# Nanobody mutants against CyaY

Target, the iron-sulfur cluster assembly protein CyaY from Rhodospirillales: MSLDESEFIKLAAQTLEKYLTAIEAVEPDDADADLQDGVLTIEFDDGRIFIVNRHVPLRQIWLSSPVSGAGHFDYQAGKWIAARDGRDLAVTLSAELSDLLNADVRLG

Starting nanobody, numbered sequentially rather than by an antibody scheme: QVQLQESGGGLVQPGGSLRLSCAASGTDIRKKNLGWYRQAPGKERELVASILVSDMTYYAESVEGRFTISRDNVKNTLYLQMNSLKPEDTAMYYCRDEFSESWGQGTQVTVSS

Predicted starting complex, target first:
């Protein structure tokens, strides 16, 4: 059973705000994070950009990662899970950002 | 208020092509998730294609390979290129950004056999 639109928008917003807060708490020297209108952008000084975006019609969060490429995540039991391979969005981003920032980034 | 104006619909034979346009004002389409929807008589409105700020795209299975969504940031316009049109594509077509709570008048596409 899919989420209704307003429930999805709220959950996605909460997720992206939580991610923004966690990233900012790291105080990264070489990246800036910004969240506007359901789009979380993490831009590194070298020009690499993560974009975490909501897709309201499909009730998904979509990831564009310079490390792992595109991902489409459904909300399942409190987590955002990729339909293609079962990976967890928070775990994926935590690992990729921790590697790039040389810091312990915990999003989930 | 974002205003989106659909155009480019018409009557076409099966196998033909049309390009729909969605001219935007009051917003920068580079910063919006956008989509094309359609509604055939007696049916619910359905998502046809979408393009996100990241440039990632989605297509409904029924149109994949035949339709292409794109945007022109200079003209601030969203497009839907529709190729290999079928009678089943007959519908009123609408463009919408993620935050709009209203629908425009749409543009009619009619594919007659």
């Amino acid at each position: 059973m899919s989420l209704d639109e307003s429930e999805f928008i709220k959950l996605a917003a909460q997720t992206l705000e939580k991610y923004l807060t966690a990233i900012e708490a790291v105080e990264p020297d070489d990246a800036d994070a910004d969240l506007q209108d359901g789009v979380l952008t993490i831009e590194f000084d070298d020009g690499r950009i993560f974009i975490v975006n909501r897709h309201v019609p499909l009730r998904q969060i979509w990831l564009s990662s310079p490390v792992s490429g595109a991902g489409h995540f459904d909300y399942q039991a409190g987590k955002w899970i990729a339909a293609r391979d079962g990976r967890d969005l928070a775990v994926t981003l935590s690992a990729e950002l921790s590697d790039l920032l040389n810091a312990d980034v915990r999003l989930g | 208020q974002v205003q989106l104006q659909e155009s480019g619909g018409g009557l076409v034979q099966p196998g033909g092509s049309l390009r729909l346009s969605c001219a935007a004002s009051g917003t920068d389409i580079r910063k919006k998730n956008l989509g094309w929807y359609r509604q055939a008589p007696g049916k619910e409105r359905e998502l046809v294609a979408s393009i996100l700020v990241s440039d990632m795209t989605y297509y409904a299975e029924s149109v994949e390979g035949r339709f292409t969504i794109s945007r022109d940031n200079v003209k601030n316009t969203l497009y839907l290129q529709m190729n290999s049109l079928k009678p089943e594509d007959t519908a009123m077509y609408y463009c919408r950004d993620e935050f709009s709570e209203s629908w425009g008048q749409g543009t009619q596409v009619t594919v007659s056999s």

All structures and outcomes here come from computation, and no affinity has been measured.

## Around the target's R54 and H55

The first mutant is Y58W, in CDR2, where the tyrosine lies against the target's H55, L58 and W62. Predicted affinity decreases relative to the starting design, our baseline. The mutant cannot be placed with confidence, perhaps because the indole fits this patch less well than tyrosine.

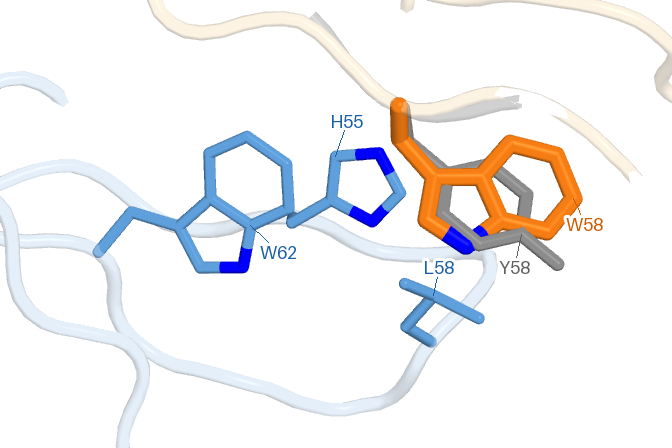
Y58W beside the target's H55, L58 and W62, with the old side chain gray, the new one orange and target residues blue. Here and below, any dashes link polar atoms that lie close in one sampled model; a bond that most other predictions lack is treated as absent in the text.

N33H replaces a CDR1 asparagine that hydrogen-bonds to the target's N53 and to the backbone of its R54. The change is predicted to be damaging. No reliable complex emerges; a ring may be too bulky for a polar site so close to the target's backbone.

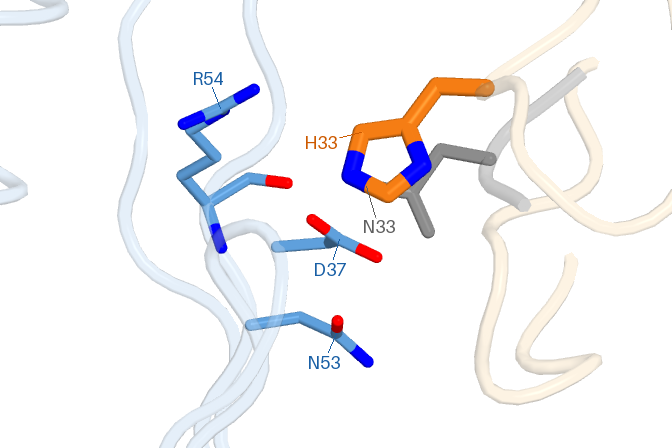
N33H with the target's D37, N53 and R54.

In CDR3, F99I exchanges a ring that touches the target's D37 and R54 for a branched aliphatic group. Predicted affinity increases, and this mutant becomes the baseline. I99 keeps the contact with D37, but binder E98 loses its salt bridge to target R54 and its contact with V56, while binder E101 approaches the like-charged target E5. These contacts do not explain the gain, though the smaller side chain may sit more easily.

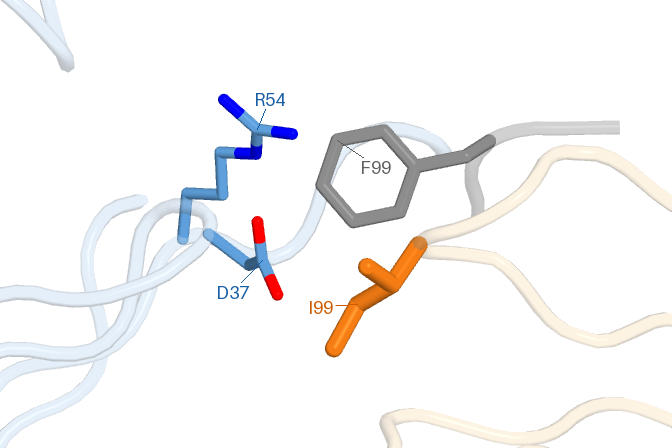
F99I with the target's D37 and R54.

S50D puts a charge on the CDR2 position that touches and hydrogen-bonds to the target's H55. It is predicted to be advantageous and joins F99I in the baseline. D50 makes the same contacts, so the likely difference is their quality: a carboxylate accepts a hydrogen bond from histidine more strongly than a hydroxyl does.

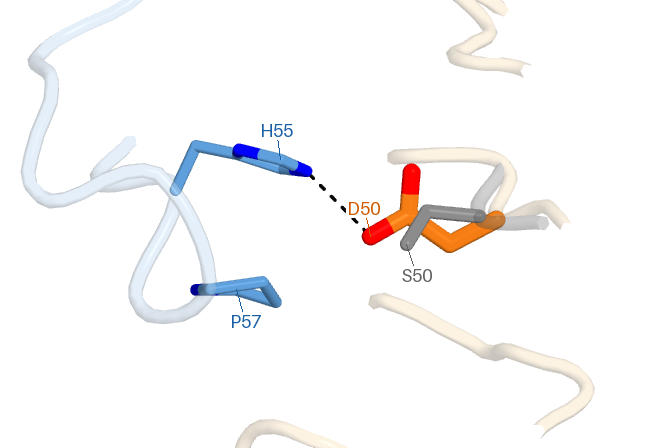
S50D near the target's H55 and P57.

## CDR2 and the target's strands

V53W enlarges a binder residue that rests on the target's V39. Predicted affinity decreases sharply. W53 reaches target Q36 as well as V39, and the hydrogen bond to target N53 passes from binder N33 to binder S54. The large ring probably nudges the neighboring loops out of their preferred fit.

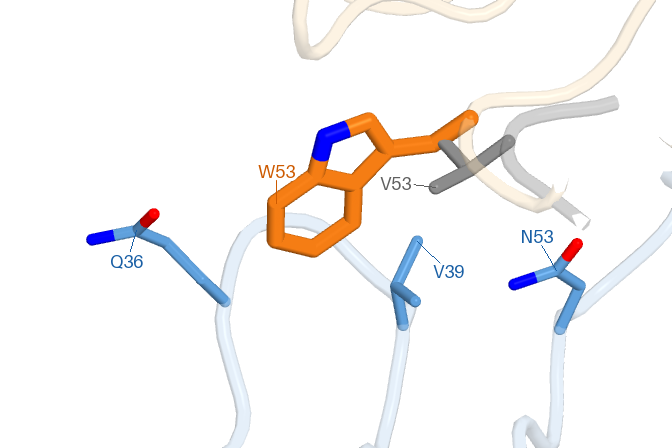
V53W with the target's Q36, V39 and N53.

V53F tries a smaller aromatic in place of the same valine, against target V39. This is predicted to be very damaging. Its binding mode is unresolved, and the two results together suggest little room for a ring here.

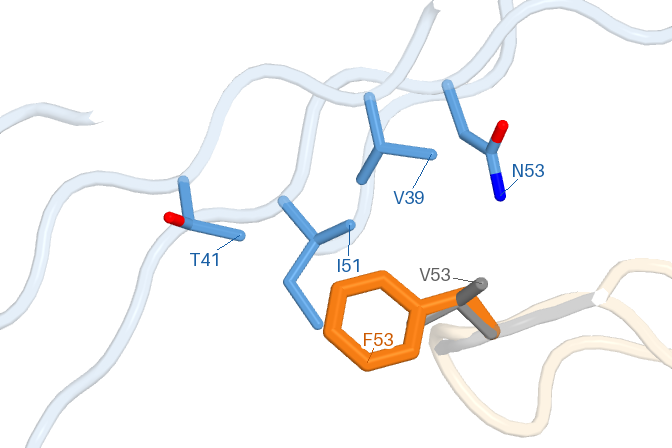
V53F with the target's V39, T41, I51 and N53.

D50R reverses the charge of the binder's hydrogen-bond partner for target H55. A large decrease in predicted affinity follows, with no dependable pose. Arginine is much longer than serine or aspartate and cannot accept a hydrogen bond through its side chain, and either feature could be responsible.

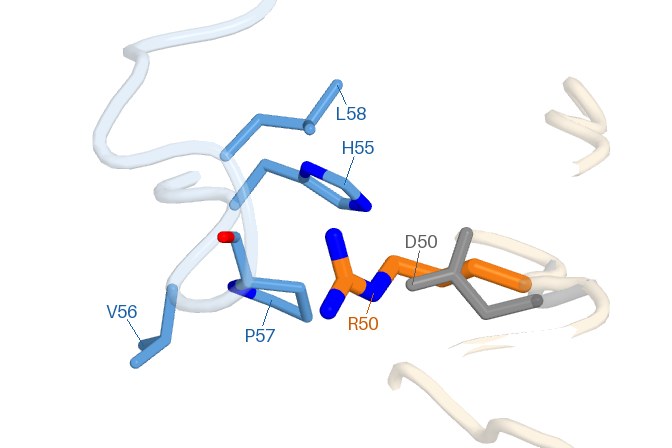
D50R laid onto the baseline pose, near the target's H55, V56, P57 and L58.

S54I makes a hydrophobic residue of the binder serine that touches target I51. Predicted affinity decreases steeply. The mutant finds no convincing placement; although isoleucine suits such a neighbor chemically, its branched bulk may not fit this CDR2 turn.

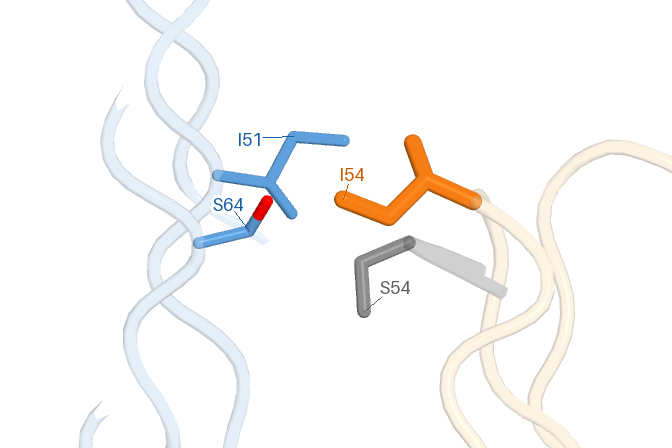
S54I laid onto the baseline pose, beside the target's I51 and S64.

Y58Q substitutes a flexible amide for the binder tyrosine, which in this baseline contacts target L58 and W62. The mutation is predicted to be highly damaging and leaves the complex uncertain. Glutamine presumably cannot supply the flat surface that these hydrophobic residues meet.

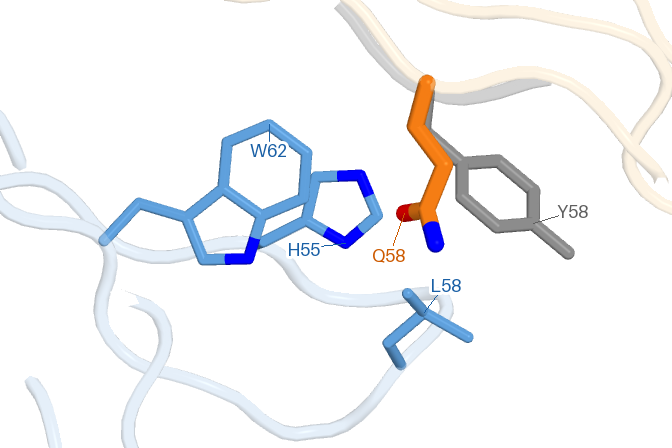
Y58Q with the target's H55, L58 and W62.

Y58S trims the same ring away from target L58 and W62, leaving a small hydroxyl side chain. Predicted affinity decreases greatly, again without a trustworthy pose. With larger and smaller replacements both losing ground, the patch seems to need something close to tyrosine's shape.

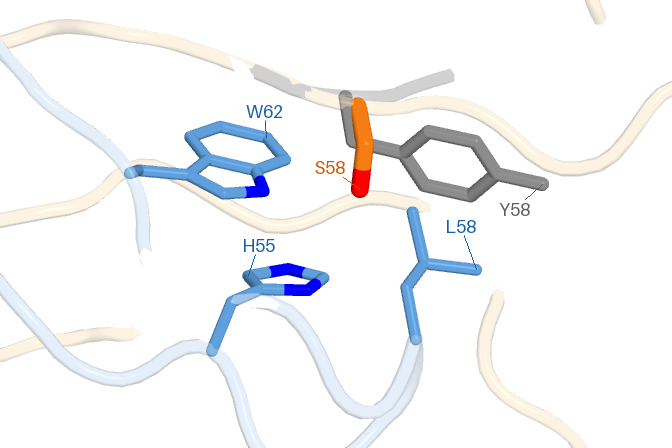
Y58S with the target's H55, L58 and W62.

## Across the three CDRs

The next mutant combines N33D, D50S and M56L. In the baseline, N33 hydrogen-bonds to target N53 and the R54 backbone, D50 bonds to H55, and M56 in CDR2 lies along target W62, L63, S64 and A70. The combination is predicted to be severely damaging, and its docking is ambiguous. D50S undoes an earlier gain and leucine lacks methionine's reach, but the individual effects cannot be separated.

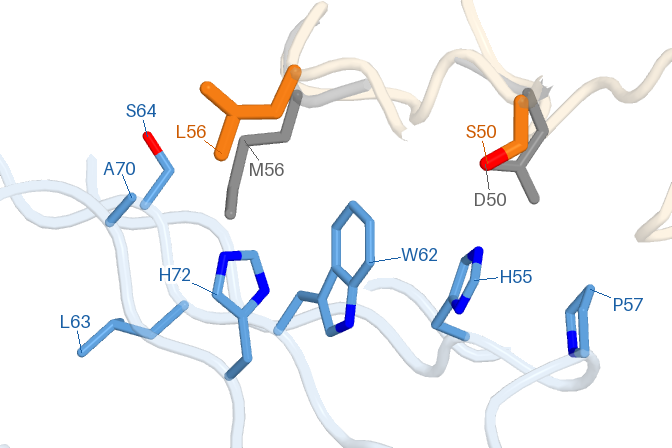
M56L and D50S laid onto the baseline pose, with target residues including H55, W62, L63 and S64.

E101K flips the CDR3 charge that sits near the target's acidic E5. It is predicted to be tolerated, with affinity about level, and the baseline stays. K101 forms no lasting contact, and binder M56 loses touch with target L63. The repulsion apparently costs little, or lysine brings an offsetting cost.

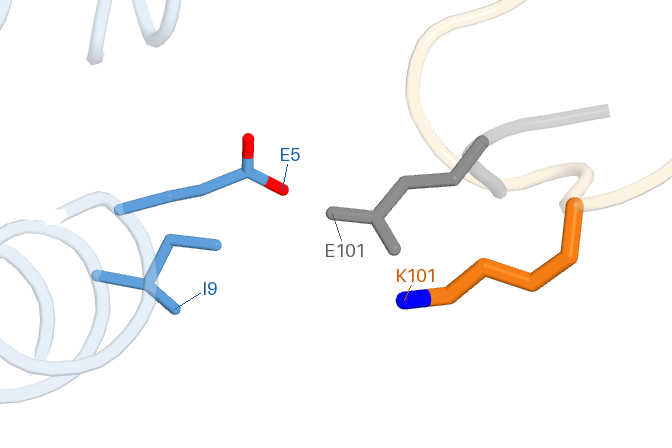
E101K with the target's E5 and I9.

L52I, V53F and Y58S alter CDR2 together, where L52 contacts target N53, H55 and W62, V53 meets V39, and Y58 covers L58 and W62. Predicted affinity decreases heavily, and no pose is credible. V53F and Y58S each do comparable harm alone, so this says little about L52I.

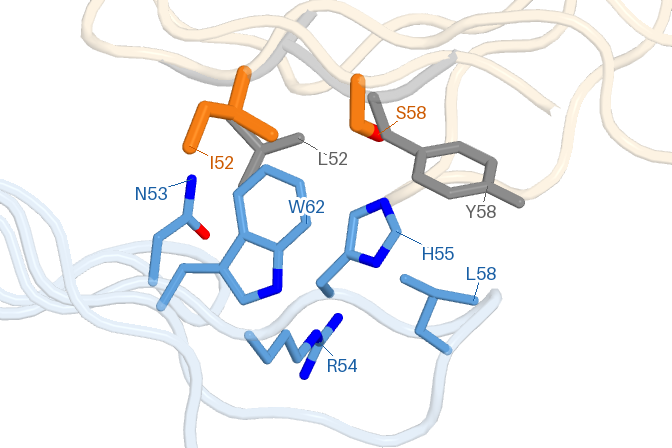
L52I and Y58S laid onto the baseline pose, with the target's N53, R54, H55, L58 and W62.

Another mutant carries K32S, N33D and E101G. Beforehand, K32 in CDR1 only grazes target D37, N33 bonds to target N53 and the R54 backbone, and E101 lies near target E5. Predicted affinity increases greatly, and all three mutations enter the baseline.

D33 forms a salt bridge with target R54, while S32 and G101 make no steady contact. Binder K31 now touches target D37, and binder S54 moves from I51 to V39 and hydrogen-bonds to N53. Binder L52 loses target N53, and M56 loses L63. The salt bridge is a plausible contributor, but it is not isolated here, and N33D also appears in the earlier losing combination.

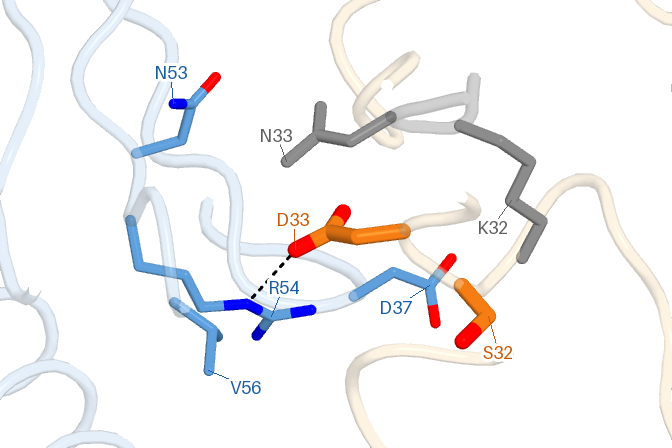
N33D and K32S with the target's D37, N53, R54 and V56.

I29V, K31L and D33N all fall in CDR1. I29 has no stable target contact, K31 touches target D37, and D33 pairs with target R54. Together they are predicted to be strongly damaging. Neither V29 nor L31 holds a contact, and N33 bonds to target N53 in place of the salt bridge. CDR2 slips back toward its earlier arrangement: S54 trades target V39 and N53 for I51, L52 regains N53, and M56 trades I51 for L63. This supports a role for D33, although losing K31 could also matter.

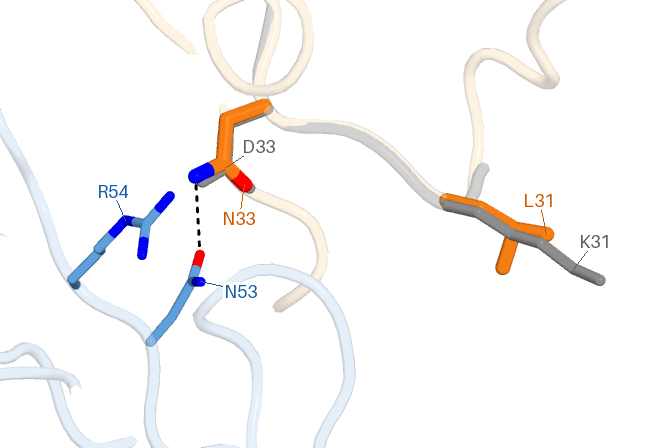
D33N and K31L near the target's N53 and R54, with the baseline binder laid onto the mutant's pose.

## CDR2 and CDR3 around the target's W62 and R54

L52N, S54Y and Y58F come as a set. L52 sits against target H55 and W62, S54 touches V39 and bonds to N53, and Y58 contacts H55, L58 and W62. Predicted affinity decreases by a wide margin, and the orientation is undetermined. Lost hydrophobic surface at 52, crowding at 54 and the missing hydroxyl at 58 are all possible causes.

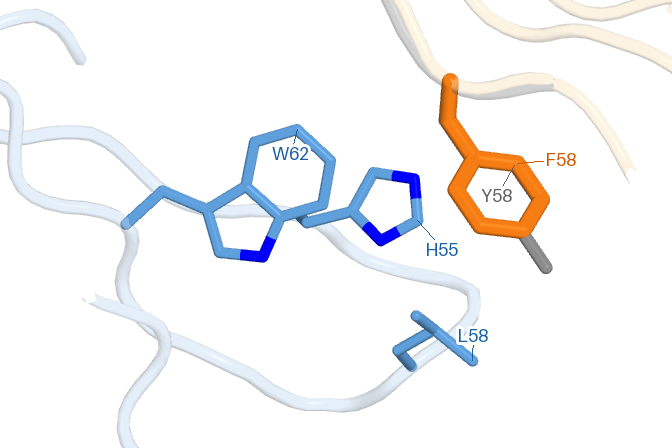
Y58F laid onto the baseline pose, with the target's H55, L58 and W62.

T57R lengthens a CDR2 residue that just brushes target W62. Predicted affinity is essentially unchanged, so the baseline keeps threonine. R57 makes the same marginal contact, suggesting that this side chain points mostly away from the target.

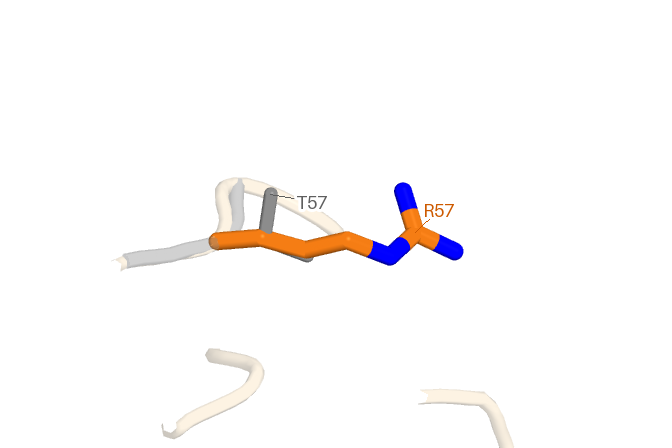
T57R, with no target residue close enough to be drawn.

I99F restores the original CDR3 ring where isoleucine now lies against target R54. The reversion is predicted to be very damaging, and the complex loses definition. Isoleucine is thus favored in two backgrounds, possibly because a ring crowds R54.

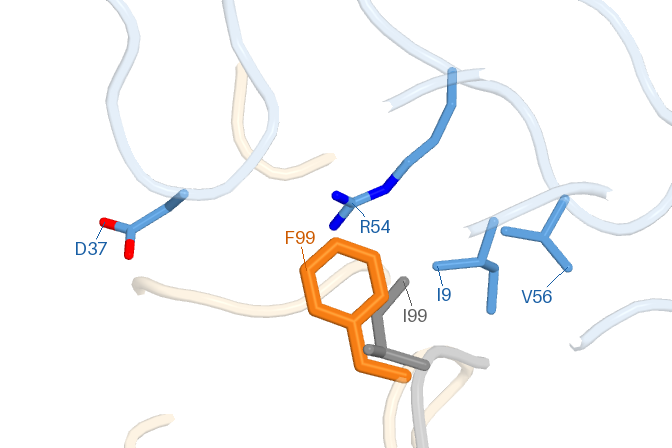
I99F laid onto the baseline pose, with the target's I9, D37, R54 and V56.

S54L, Y58H and E98K change the binder's contacts with target V39 and N53 (S54), with H55, L58 and W62 (Y58), and with P57 (E98). Predicted affinity decreases drastically, and no well-supported pose remains. Positions 54 and 58 are already sensitive in single mutants, so the effect of E98K is unknown.

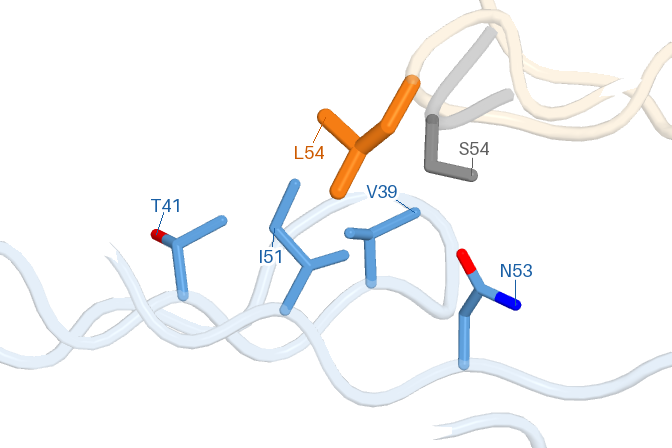
S54L laid onto the baseline pose, with the target's V39, T41, I51 and N53.

## What CyaY wants from a binder

The best design carries K32S, N33D, S50D, F99I and E101G, with a confidently modelled interface and much higher predicted affinity than the start: QVQLQESGGGLVQPGGSLRLSCAASGTDIRKSDLGWYRQAPGKERELVADILVSDMTYYAESVEGRFTISRDNVKNTLYLQMNSLKPEDTAMYYCRDEISGSWGQGTQVTVSS

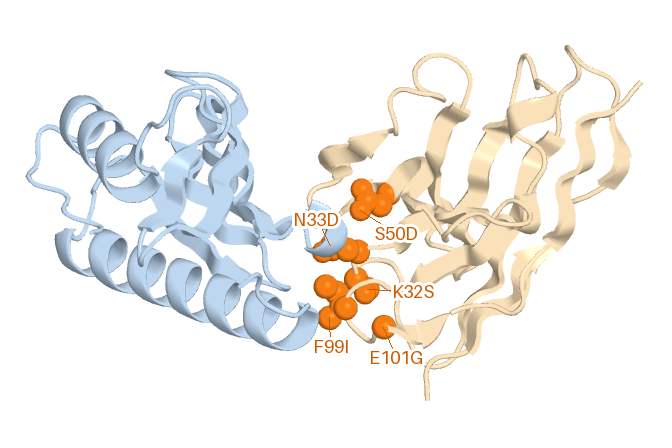
The final complex, with the target pale blue, the binder pale orange and the side chains that differ from the start as orange spheres.

The predictions favor short acidic side chains facing the target's R54 and H55: binder D33 for a salt bridge and D50 for a hydrogen bond. The evidence for D50 comes from a single mutation, whereas D33 is supported only in combinations. Beside target R54, isoleucine is preferred to phenylalanine at binder position 99.

Around target W62, the predictions favor keeping binder Y58, which also covers H55 and L58, along with the hydrophobic L52 and M56, though neither of those is changed alone. Near target V39 and N53 they favor compact residues, the binder's V53 and S54. Binder K31 against D37, L47 and E98 against P57, and a salt bridge from R96 to E5 complete the modelled interface, with their separate contributions untested.

Binder positions 57 and 101 appear permissive. The changes to avoid are rings at 53 and 99, histidine at 33, arginine at 50, bulk at 54, and replacements for Y58 that alter its size or remove its ring.